The target was a bacterial DUF1415 domain-containing protein.

Target sequence: MEADQIIAQTKSWVKDIVIGLNFCPFANKEFINETIRYVVDDSDDFEINLTTFLTELHFLDKSEFETSLLIFPESYSDFQDYLDLVDTANDILLEFGYEGVYQIASFHPEYRFEHTKKEDAANYTNRSPYPMLHIIREASLEKAISSYENVDKIPENNEKLAREKGIKFFETILQNIKKQ

Starting nanobody, numbered sequentially along the chain: QVQLVESGGGSVQAGGSLRLSCVASGDIDSISVMGWFRQAPGKEREGVAALRLRRGITYYADSVKGRFTVSLDNAKNTVYLQMNSLKPEDTALYYCAARGYGSGSGYTPESMNYWGQGTQVTVSA

This is the structural model for those sequences.
Amino acid sequence: MEADQIIAQTKSWVKDIVIGLNFCPFANKEFINETIRYVVDDSDDFEINLTTFLTELHFLDKSEFETSLLIFPESYSDFQDYLDLVDTANDILLEFGYEGVYQIASFHPEYRFEHTKKEDAANYTNRSPYPMLHIIREASLEKAISSYENVDKIPENNEKLAREKGIKFFETILQNIKKQ
Amino acid sequence: QVQLVESGGGSVQAGGSLRLSCVASGDIDSISVMGWFRQAPGKEREGVAALRLRRGITYYADSVKGRFTVSLDNAKNTVYLQMNSLKPEDTALYYCAARGYGSGSGYTPESMNYWGQGTQVTVSA
């Protein structure tokens, strides 16, 4: 599958689910302004995937892009394998002095919150078309949070809305996205 | 729930060797990292060596690189620390530690969820 198709599918997910259901109230501005960087890493080599991640951190240091989505269409289908990638990427943040500068948000097709069962519709707040790492600027997040009331309620409200919509709602949208 | 039991500590002369063992039991499929830490009298606990279990990636403190080797026996759920060319400054209480997926980063004491009771290593001049 071509990188452009994967990016188009990811943009559809951001628009229709993340923004469309207001799972991230701060995402619409970045989506409209085209300040989200989409990077496809189709390698199945763990060291190459980590190099891509580190390179993206260095790129963001010198870039006007607000944030990056690093997409792994050919690897990390196993959720524990994906979590190992996330943990290792966080180790890289520490090692290279990026703690407090960037943070990672996790998205995966089989995402499961620790407090939920696999079948809980709440998990769809973080179930993406592909395994991916969302690289977020700490400074941008702090700025966005300072102007938003009830930030602490966002995860709870998202889980509630996802459960109200139900699994079938999300499965239909995600299936349509993957057909395009 | 994971339990860690260390063994293999003891006394040796400088230049000698020891092999530490850590047997893991309980919910071991949930564990992503196992490693070795040490604490000398009057000092803070520090990382010595660690292993990411799924991919076999190793970490070593600079003070032990080339002398210590961490390894895993999956069949026995046991992590080993082979300590060669031991020095008096390696004298410490050695702990096995572990953490689960998504529960921390780095190889510091603060990043670990489970700890053994420790095994004493004493290296005489």

All structures and binding effects described here were computed rather than measured.

The first step introduced R52Y/R55Y/Y101N into the binder, and much of the predicted affinity was lost. In the starting design, which served as the reference, CDR2 residue R52 formed salt bridges with the target's helical residues D84, D87 and D91. Binder R55 paired with target D81 and D84 and rested on F46, while Y101 in CDR3 lay against target Q80, L83 and D84. The variant could not be placed reliably. Removing two positive charges from so acidic an interface was a plausible cause, although the three mutations were not separated.

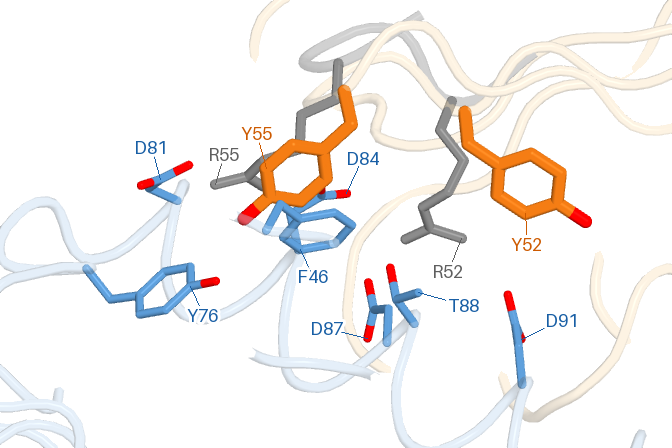
R52Y and R55Y laid onto the earlier design's pose, with old side chains in gray, new ones in orange and target residues, including F46, D84, D87 and D91, in blue. Here and below, any dashes link polar atoms that lie close in one sampled model; the text counts only contacts that most of the models share.

For R55Y/G102T, the computed verdict was much weaker binding. Binder R55 had supplied two salt bridges, and the backbone of G102 in CDR3 had hydrogen-bonded to target D87. With no dependable model of the new complex, either the lost charge or the branched threonine could have been responsible.

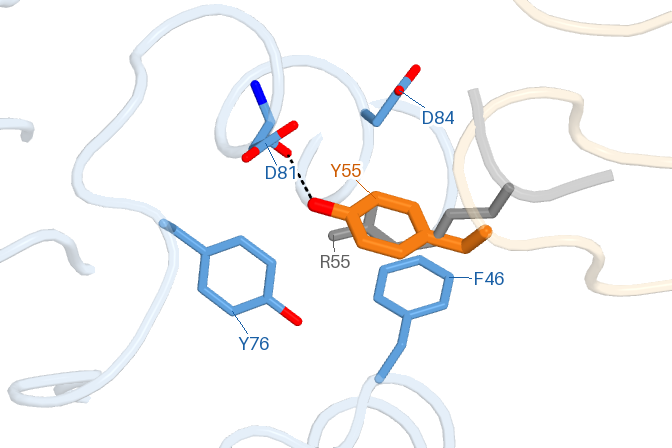
Binder mutation R55Y beside target F46, Y76, D81 and D84.

Predicted affinity after G102F/G106A/E110N stood far below that of the reference. The two CDR3 glycines had made backbone hydrogen bonds to target D87 and D91, respectively, whereas binder E110 had no persistent contact. No clear binding mode emerged. Added side chains may have kept the loop backbone from approaching the helix.

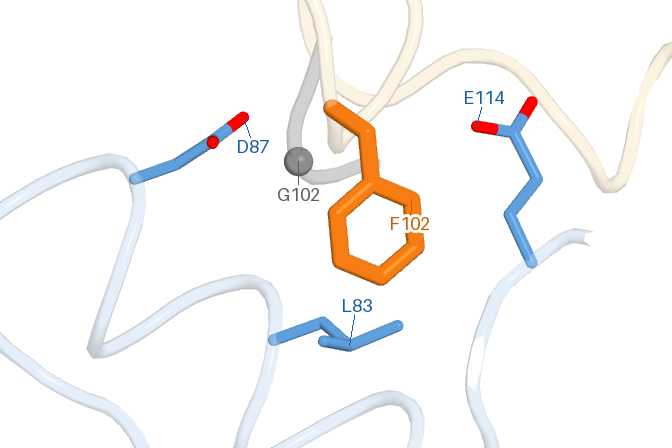
Binder mutation G102F with target L83, D87 and E114.

The modelled interface for R55L was far worse than that of the reference, and its geometry was uncertain. Leucine could in principle cover target F46, as the arginine had, but could not form salt bridges with D81 and D84. This suggested that the starting design depended on that charge.

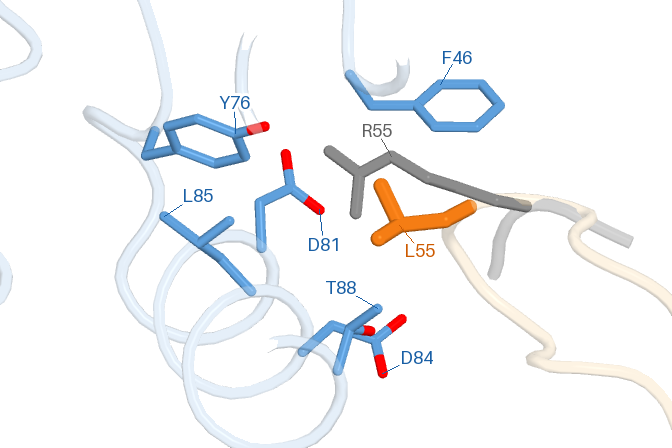
Binder mutation R55L among target residues including F46, D81 and D84.

G104Y was predicted to reduce binding sharply. This CDR3 glycine had only grazed target D87, and the variant had no reliable placement, so the contacts did not explain the loss.

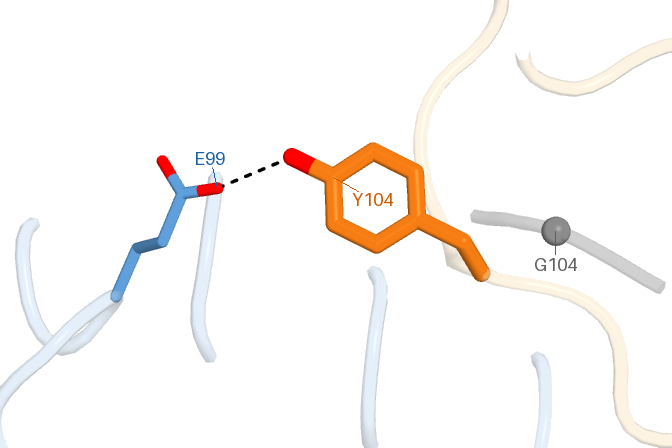
Binder mutation G104Y with target E99.

As a result of G106A, computed affinity fell steeply. The binder's glycine had hydrogen-bonded through its backbone to target D91, and one added methyl group left the complex without a well-defined arrangement. The position probably required either very close approach or a backbone conformation that glycine adopts most easily.

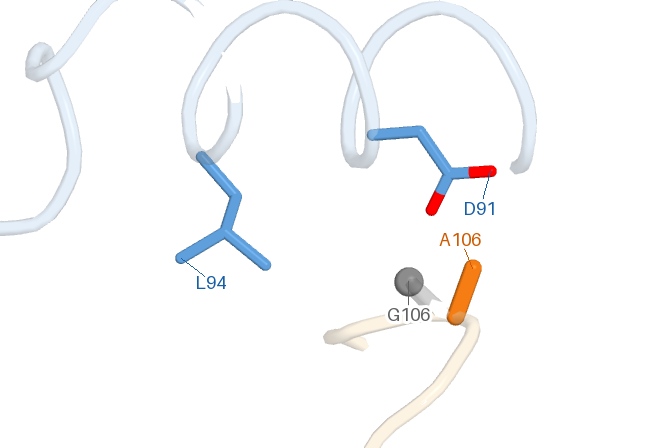
Binder mutation G106A beside target D91 and L94.

For R54H, the predicted verdict was improved binding, and the variant became the reference. The CDR2 arginine had formed salt bridges with target D78 and D81. Histidine gave these up, but kept the packing against target Q80, D81 and D84 and hydrogen-bonded to D81. Elsewhere, target D87 gained a hydrogen bond from binder S32 and a salt bridge from binder R99, while losing its bond to the G102 backbone. The benefit may therefore have come partly from adjustments across the interface.

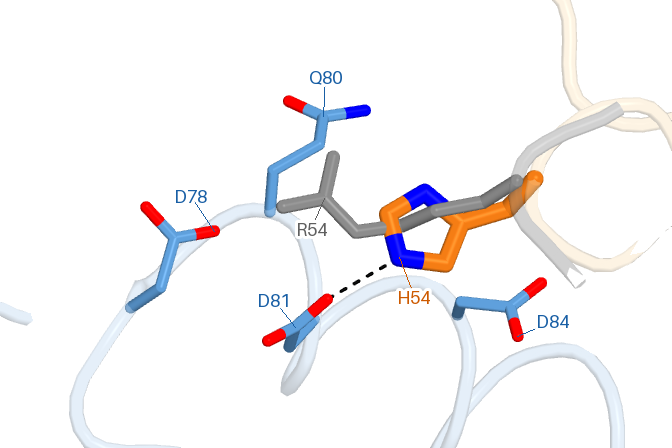
Binder mutation R54H with target D78, Q80, D81 and D84.

Expected affinity after R52Y/Y101Q/G106K lay far below that of the new reference. The mutations removed binder R52 with its three salt bridges, the Y101 ring that covered target L83, D84 and D87, and the glycine bonded to target D91. No trustworthy complex was obtained. Given the result for G106A, replacing the glycine might alone have been enough.

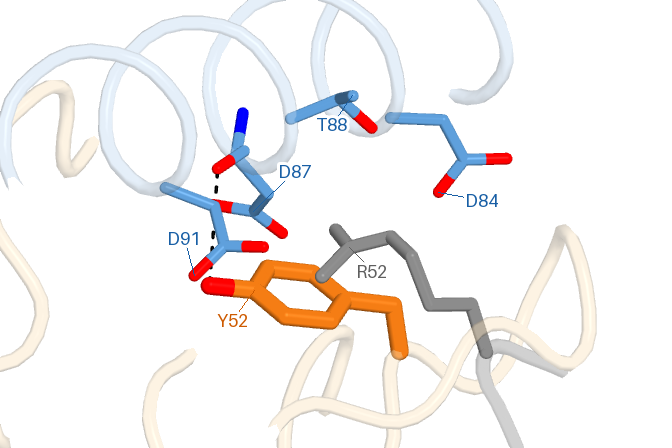
Binder mutation R52Y with target D84, D87, T88 and D91.

The modelled interface for H54Y/G102N was better than that of the reference, and both mutations were carried forward. Tyrosine preserved the packing against target Q80, D81 and D84, though without histidine's hydrogen bond. In CDR3, where G102 had retained only a faint contact with target D87, N102 restored the backbone hydrogen bond. Either change could have produced the gain.

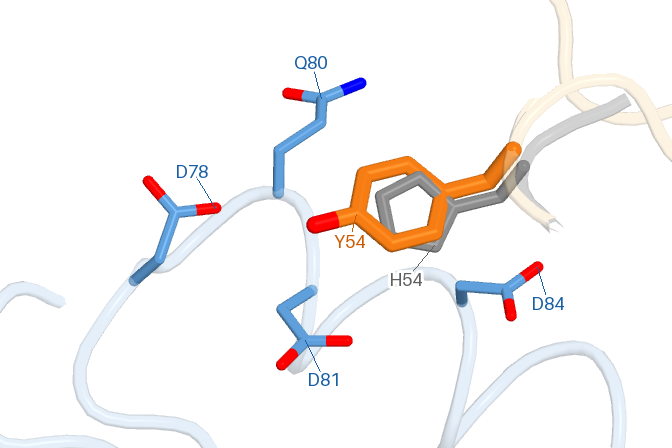
Binder mutation H54Y beside target D78, Q80, D81 and D84.

Y54R/R55L/G100A was predicted to enhance binding and became the next reference. Where tyrosine had only packed, binder R54 formed salt bridges with target D78, D81 and D84 and a hydrogen bond to the Q80 backbone. Binder L55 lacked the former salt bridges but lay against target F46 and D84, and A100 in CDR3, like the glycine, only brushed target D87. Target D84 also lost its salt bridge to binder R52 and gained a hydrogen bond from binder Y101.

The same leucine had been very damaging in the fourth step, and the two variants differed only by G100A/G102N. The need for charge at binder position 55 thus appeared to depend on the sequence of CDR3.

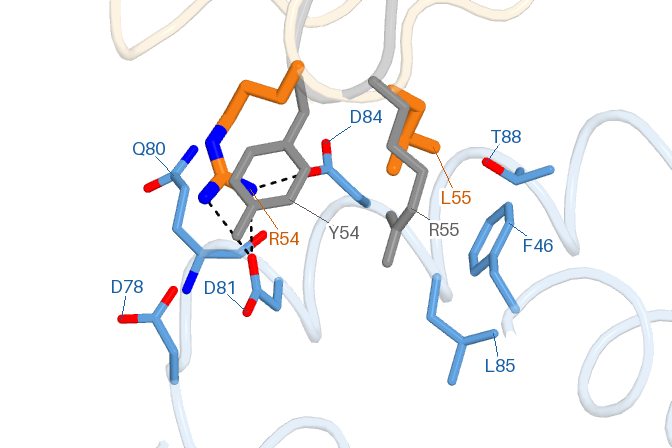
Binder mutations Y54R and R55L among target residues including F46, D78, Q80, D81 and D84.

With D29R/R52Q/Y101M, a large part of the predicted affinity was lost. The backbone of D29 in CDR1 had bonded to target Q80, binder R52 had paired with target D87 and D91, and binder Y101 had combined packing with a hydrogen bond to target D84. The new contacts could not be established. Neutral glutamine and flexible methionine were presumably poor substitutes, and an arginine added elsewhere did not rescue the design.

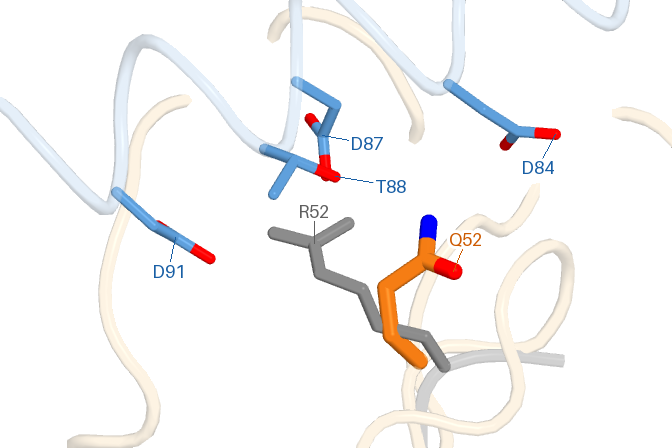
Binder mutation R52Q laid onto the earlier design's pose, with target D84, D87, T88 and D91.

The computed verdict on V33H/G104H was much poorer binding, although the complex could still be modelled. In CDR1, V33 had lightly touched target D87, and histidine made similarly marginal contacts with D87 and D91. Binder position 104 lost its faint contact with target D87, and binder R52 lost its hydrogen bond to that residue's backbone. These small changes did not readily account for so large a decline.

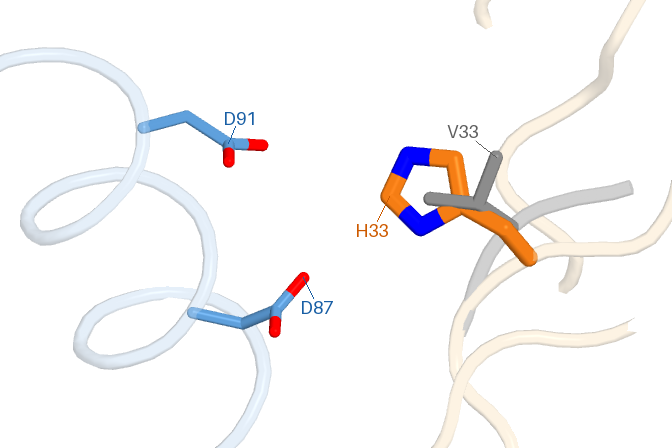
Binder mutation V33H with target D87 and D91.

Predicted affinity after R54S stood far below that of the reference. Binder R54 had engaged target D78, D81 and D84 and lain against Q80, whereas the serine variant found no convincing placement. Because histidine and tyrosine had both been accommodated here, lost charge was an incomplete explanation. Serine was probably also too small to preserve the packing shared by all three larger residues.

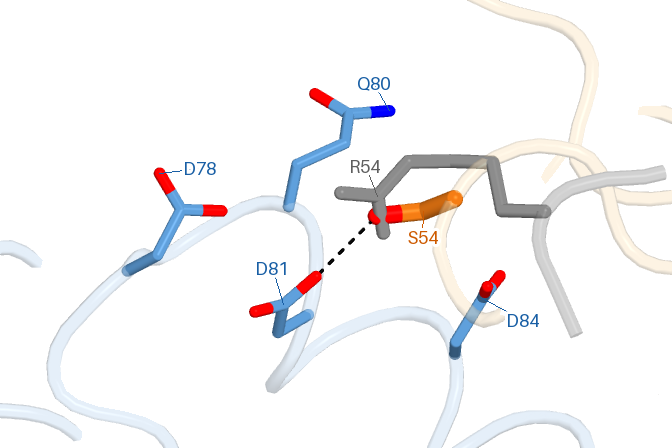
Binder mutation R54S beside target D78, Q80, D81 and D84.

The modelled interface for V33Y/Y101F/S105L was much worse than that of the reference. Phenylalanine lacked the hydroxyl of binder Y101, which had hydrogen-bonded to target D84. The other mutations enlarged binder V33, near target D87, and binder S105, which rested on target L94. Crowding and the loss of a polar contact were both plausible, but no reliable structure was available to distinguish them.

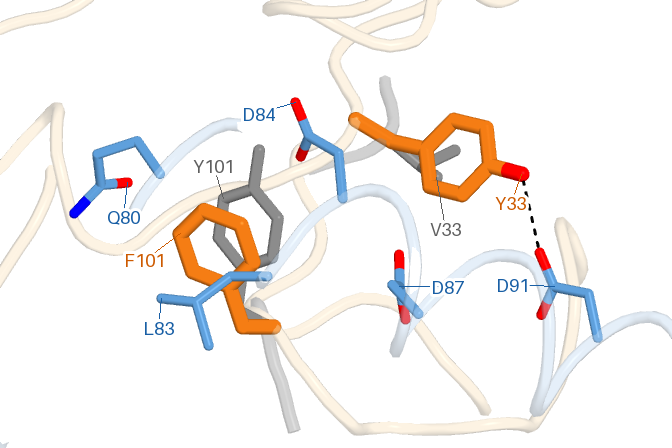
Binder mutations Y101F and V33Y with target Q80, L83, D84, D87 and D91.

L55R/Y101W/N102F was predicted to weaken binding greatly. Binder R55 stayed against target F46 and added a salt bridge to D84. Binder W101 kept tyrosine's packing but not its hydrogen bond to target D84, while F102 turned asparagine's slight contacts with target L83, V86 and D87 into packing and a backbone hydrogen bond. Elsewhere, the salt bridge to target D84 passed from binder R54 to R52, and binder D29 and R52 each lost a hydrogen bond. The added packing may not have repaid the polar contacts given up.

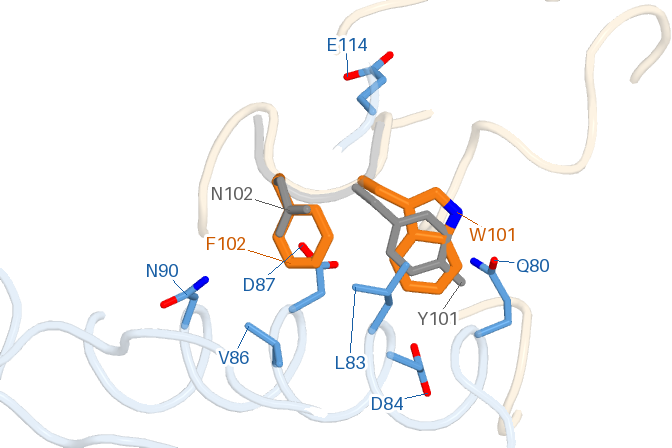
Binder mutations Y101W and N102F among target residues including L83, D84, V86 and D87.

As a result of L55R/G104L/Y107F, predicted affinity rose, and all three mutations were retained. Binder R55 again added a salt bridge with target D84 to its contact with F46, and binder R52 regained its own bridge to D84 as R54 lost one. In CDR3, G104 and Y107 had scarcely reached target D87 and D91, and their replacements made no lasting contact. The arginine was an attractive explanation, but it was not tested alone. Its presence here did suggest that the preceding loss arose from Y101W/N102F, while L104 showed that glycine was not indispensable at that position.

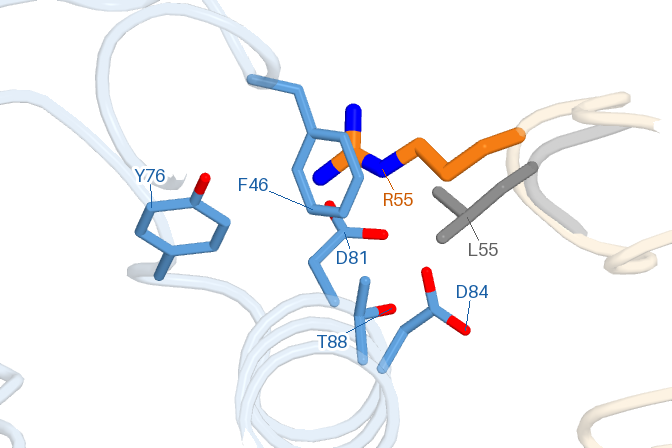
Binder mutation L55R with target F46, Y76, D81, D84 and T88.

For R52S/G106L, the computed verdict was binding far weaker than that of the updated reference. Serine could not reproduce the salt bridges from binder R52 to target D84, D87 and D91, and leucine replaced the glycine whose backbone bonded to D91. The variant had no settled orientation on the target, and either mutation could have been the cause.

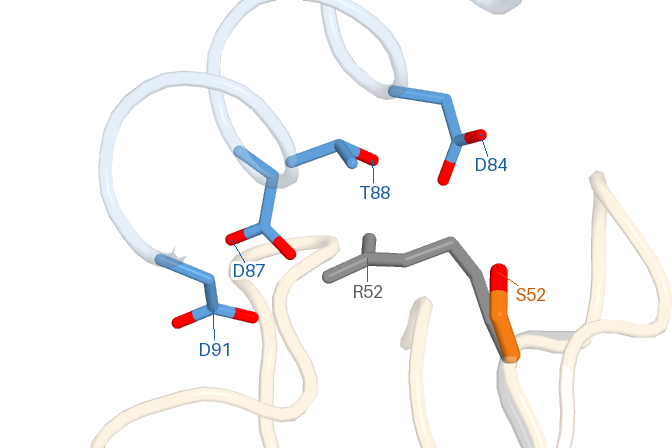
Binder mutation R52S beside target D84, D87, T88 and D91.

Expected affinity after R52P/Y101S/S105E fell far below that of the reference. The binder lost the charge of R52 and the ring of Y101, while S105, which had lain against target N90 and L94, became acidic. No credible complex emerged. Lost contacts, distortion of CDR2 by proline and repulsion from nearby target D91 could all have contributed.

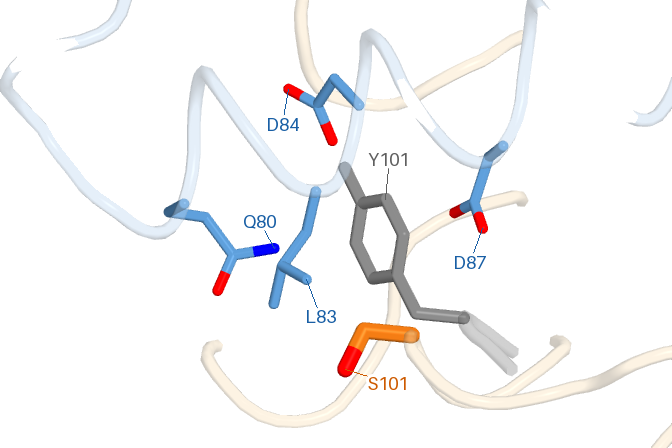
Binder mutation Y101S with target Q80, L83, D84 and D87.

The best design overall came from the sixteenth step and was predicted to bind far better than the starting nanobody, with a confidently modelled interface. Binder positions 54 and 55 had both returned to arginine, leaving G100A/G102N/G104L/Y107F as the net change, all within CDR3. Of these four residues, only N102 made a steady contact, a hydrogen bond to target E114, so the others may have acted through the shape of the loop.

Final sequence: QVQLVESGGGSVQAGGSLRLSCVASGDIDSISVMGWFRQAPGKEREGVAALRLRRGITYYADSVKGRFTVSLDNAKNTVYLQMNSLKPEDTALYYCAARAYNSLSGFTPESMNYWGQGTQVTVSA

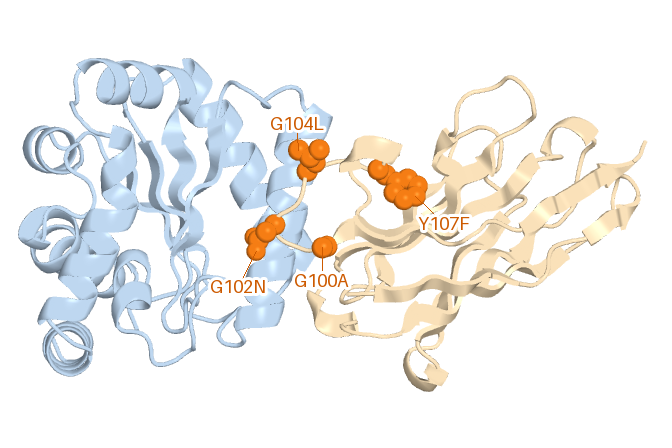
The whole final complex, with the target in pale blue, the binder in pale orange and side chains that differ from the start as orange spheres.

Taken together, the predictions favored a binder that met the target's acidic helix with well-placed positive charges: R52 facing target D84, D87 and D91, and R99 facing D87 and D91. Binder position 54 called for a side chain large enough to lie against target Q80 and D84, such as arginine, histidine or tyrosine. Binder positions 55 and 57 covered target F46, with arginine at 55 also reaching D84 and leucine acceptable there only alongside an altered CDR3. The favored designs also kept tyrosine at 101 against target L83, D84 and D87, a small serine at 105, and glycine at 106 for the backbone bond to target D91.

The clearest changes to avoid, each predicted to be damaging on its own, were serine at binder position 54, tyrosine at 104 and even alanine at 106. Every variant that replaced binder R52, Y101 or S105, enlarged V33 or put phenylalanine at 102 also fared much worse, although those mutations were only examined in combination with others.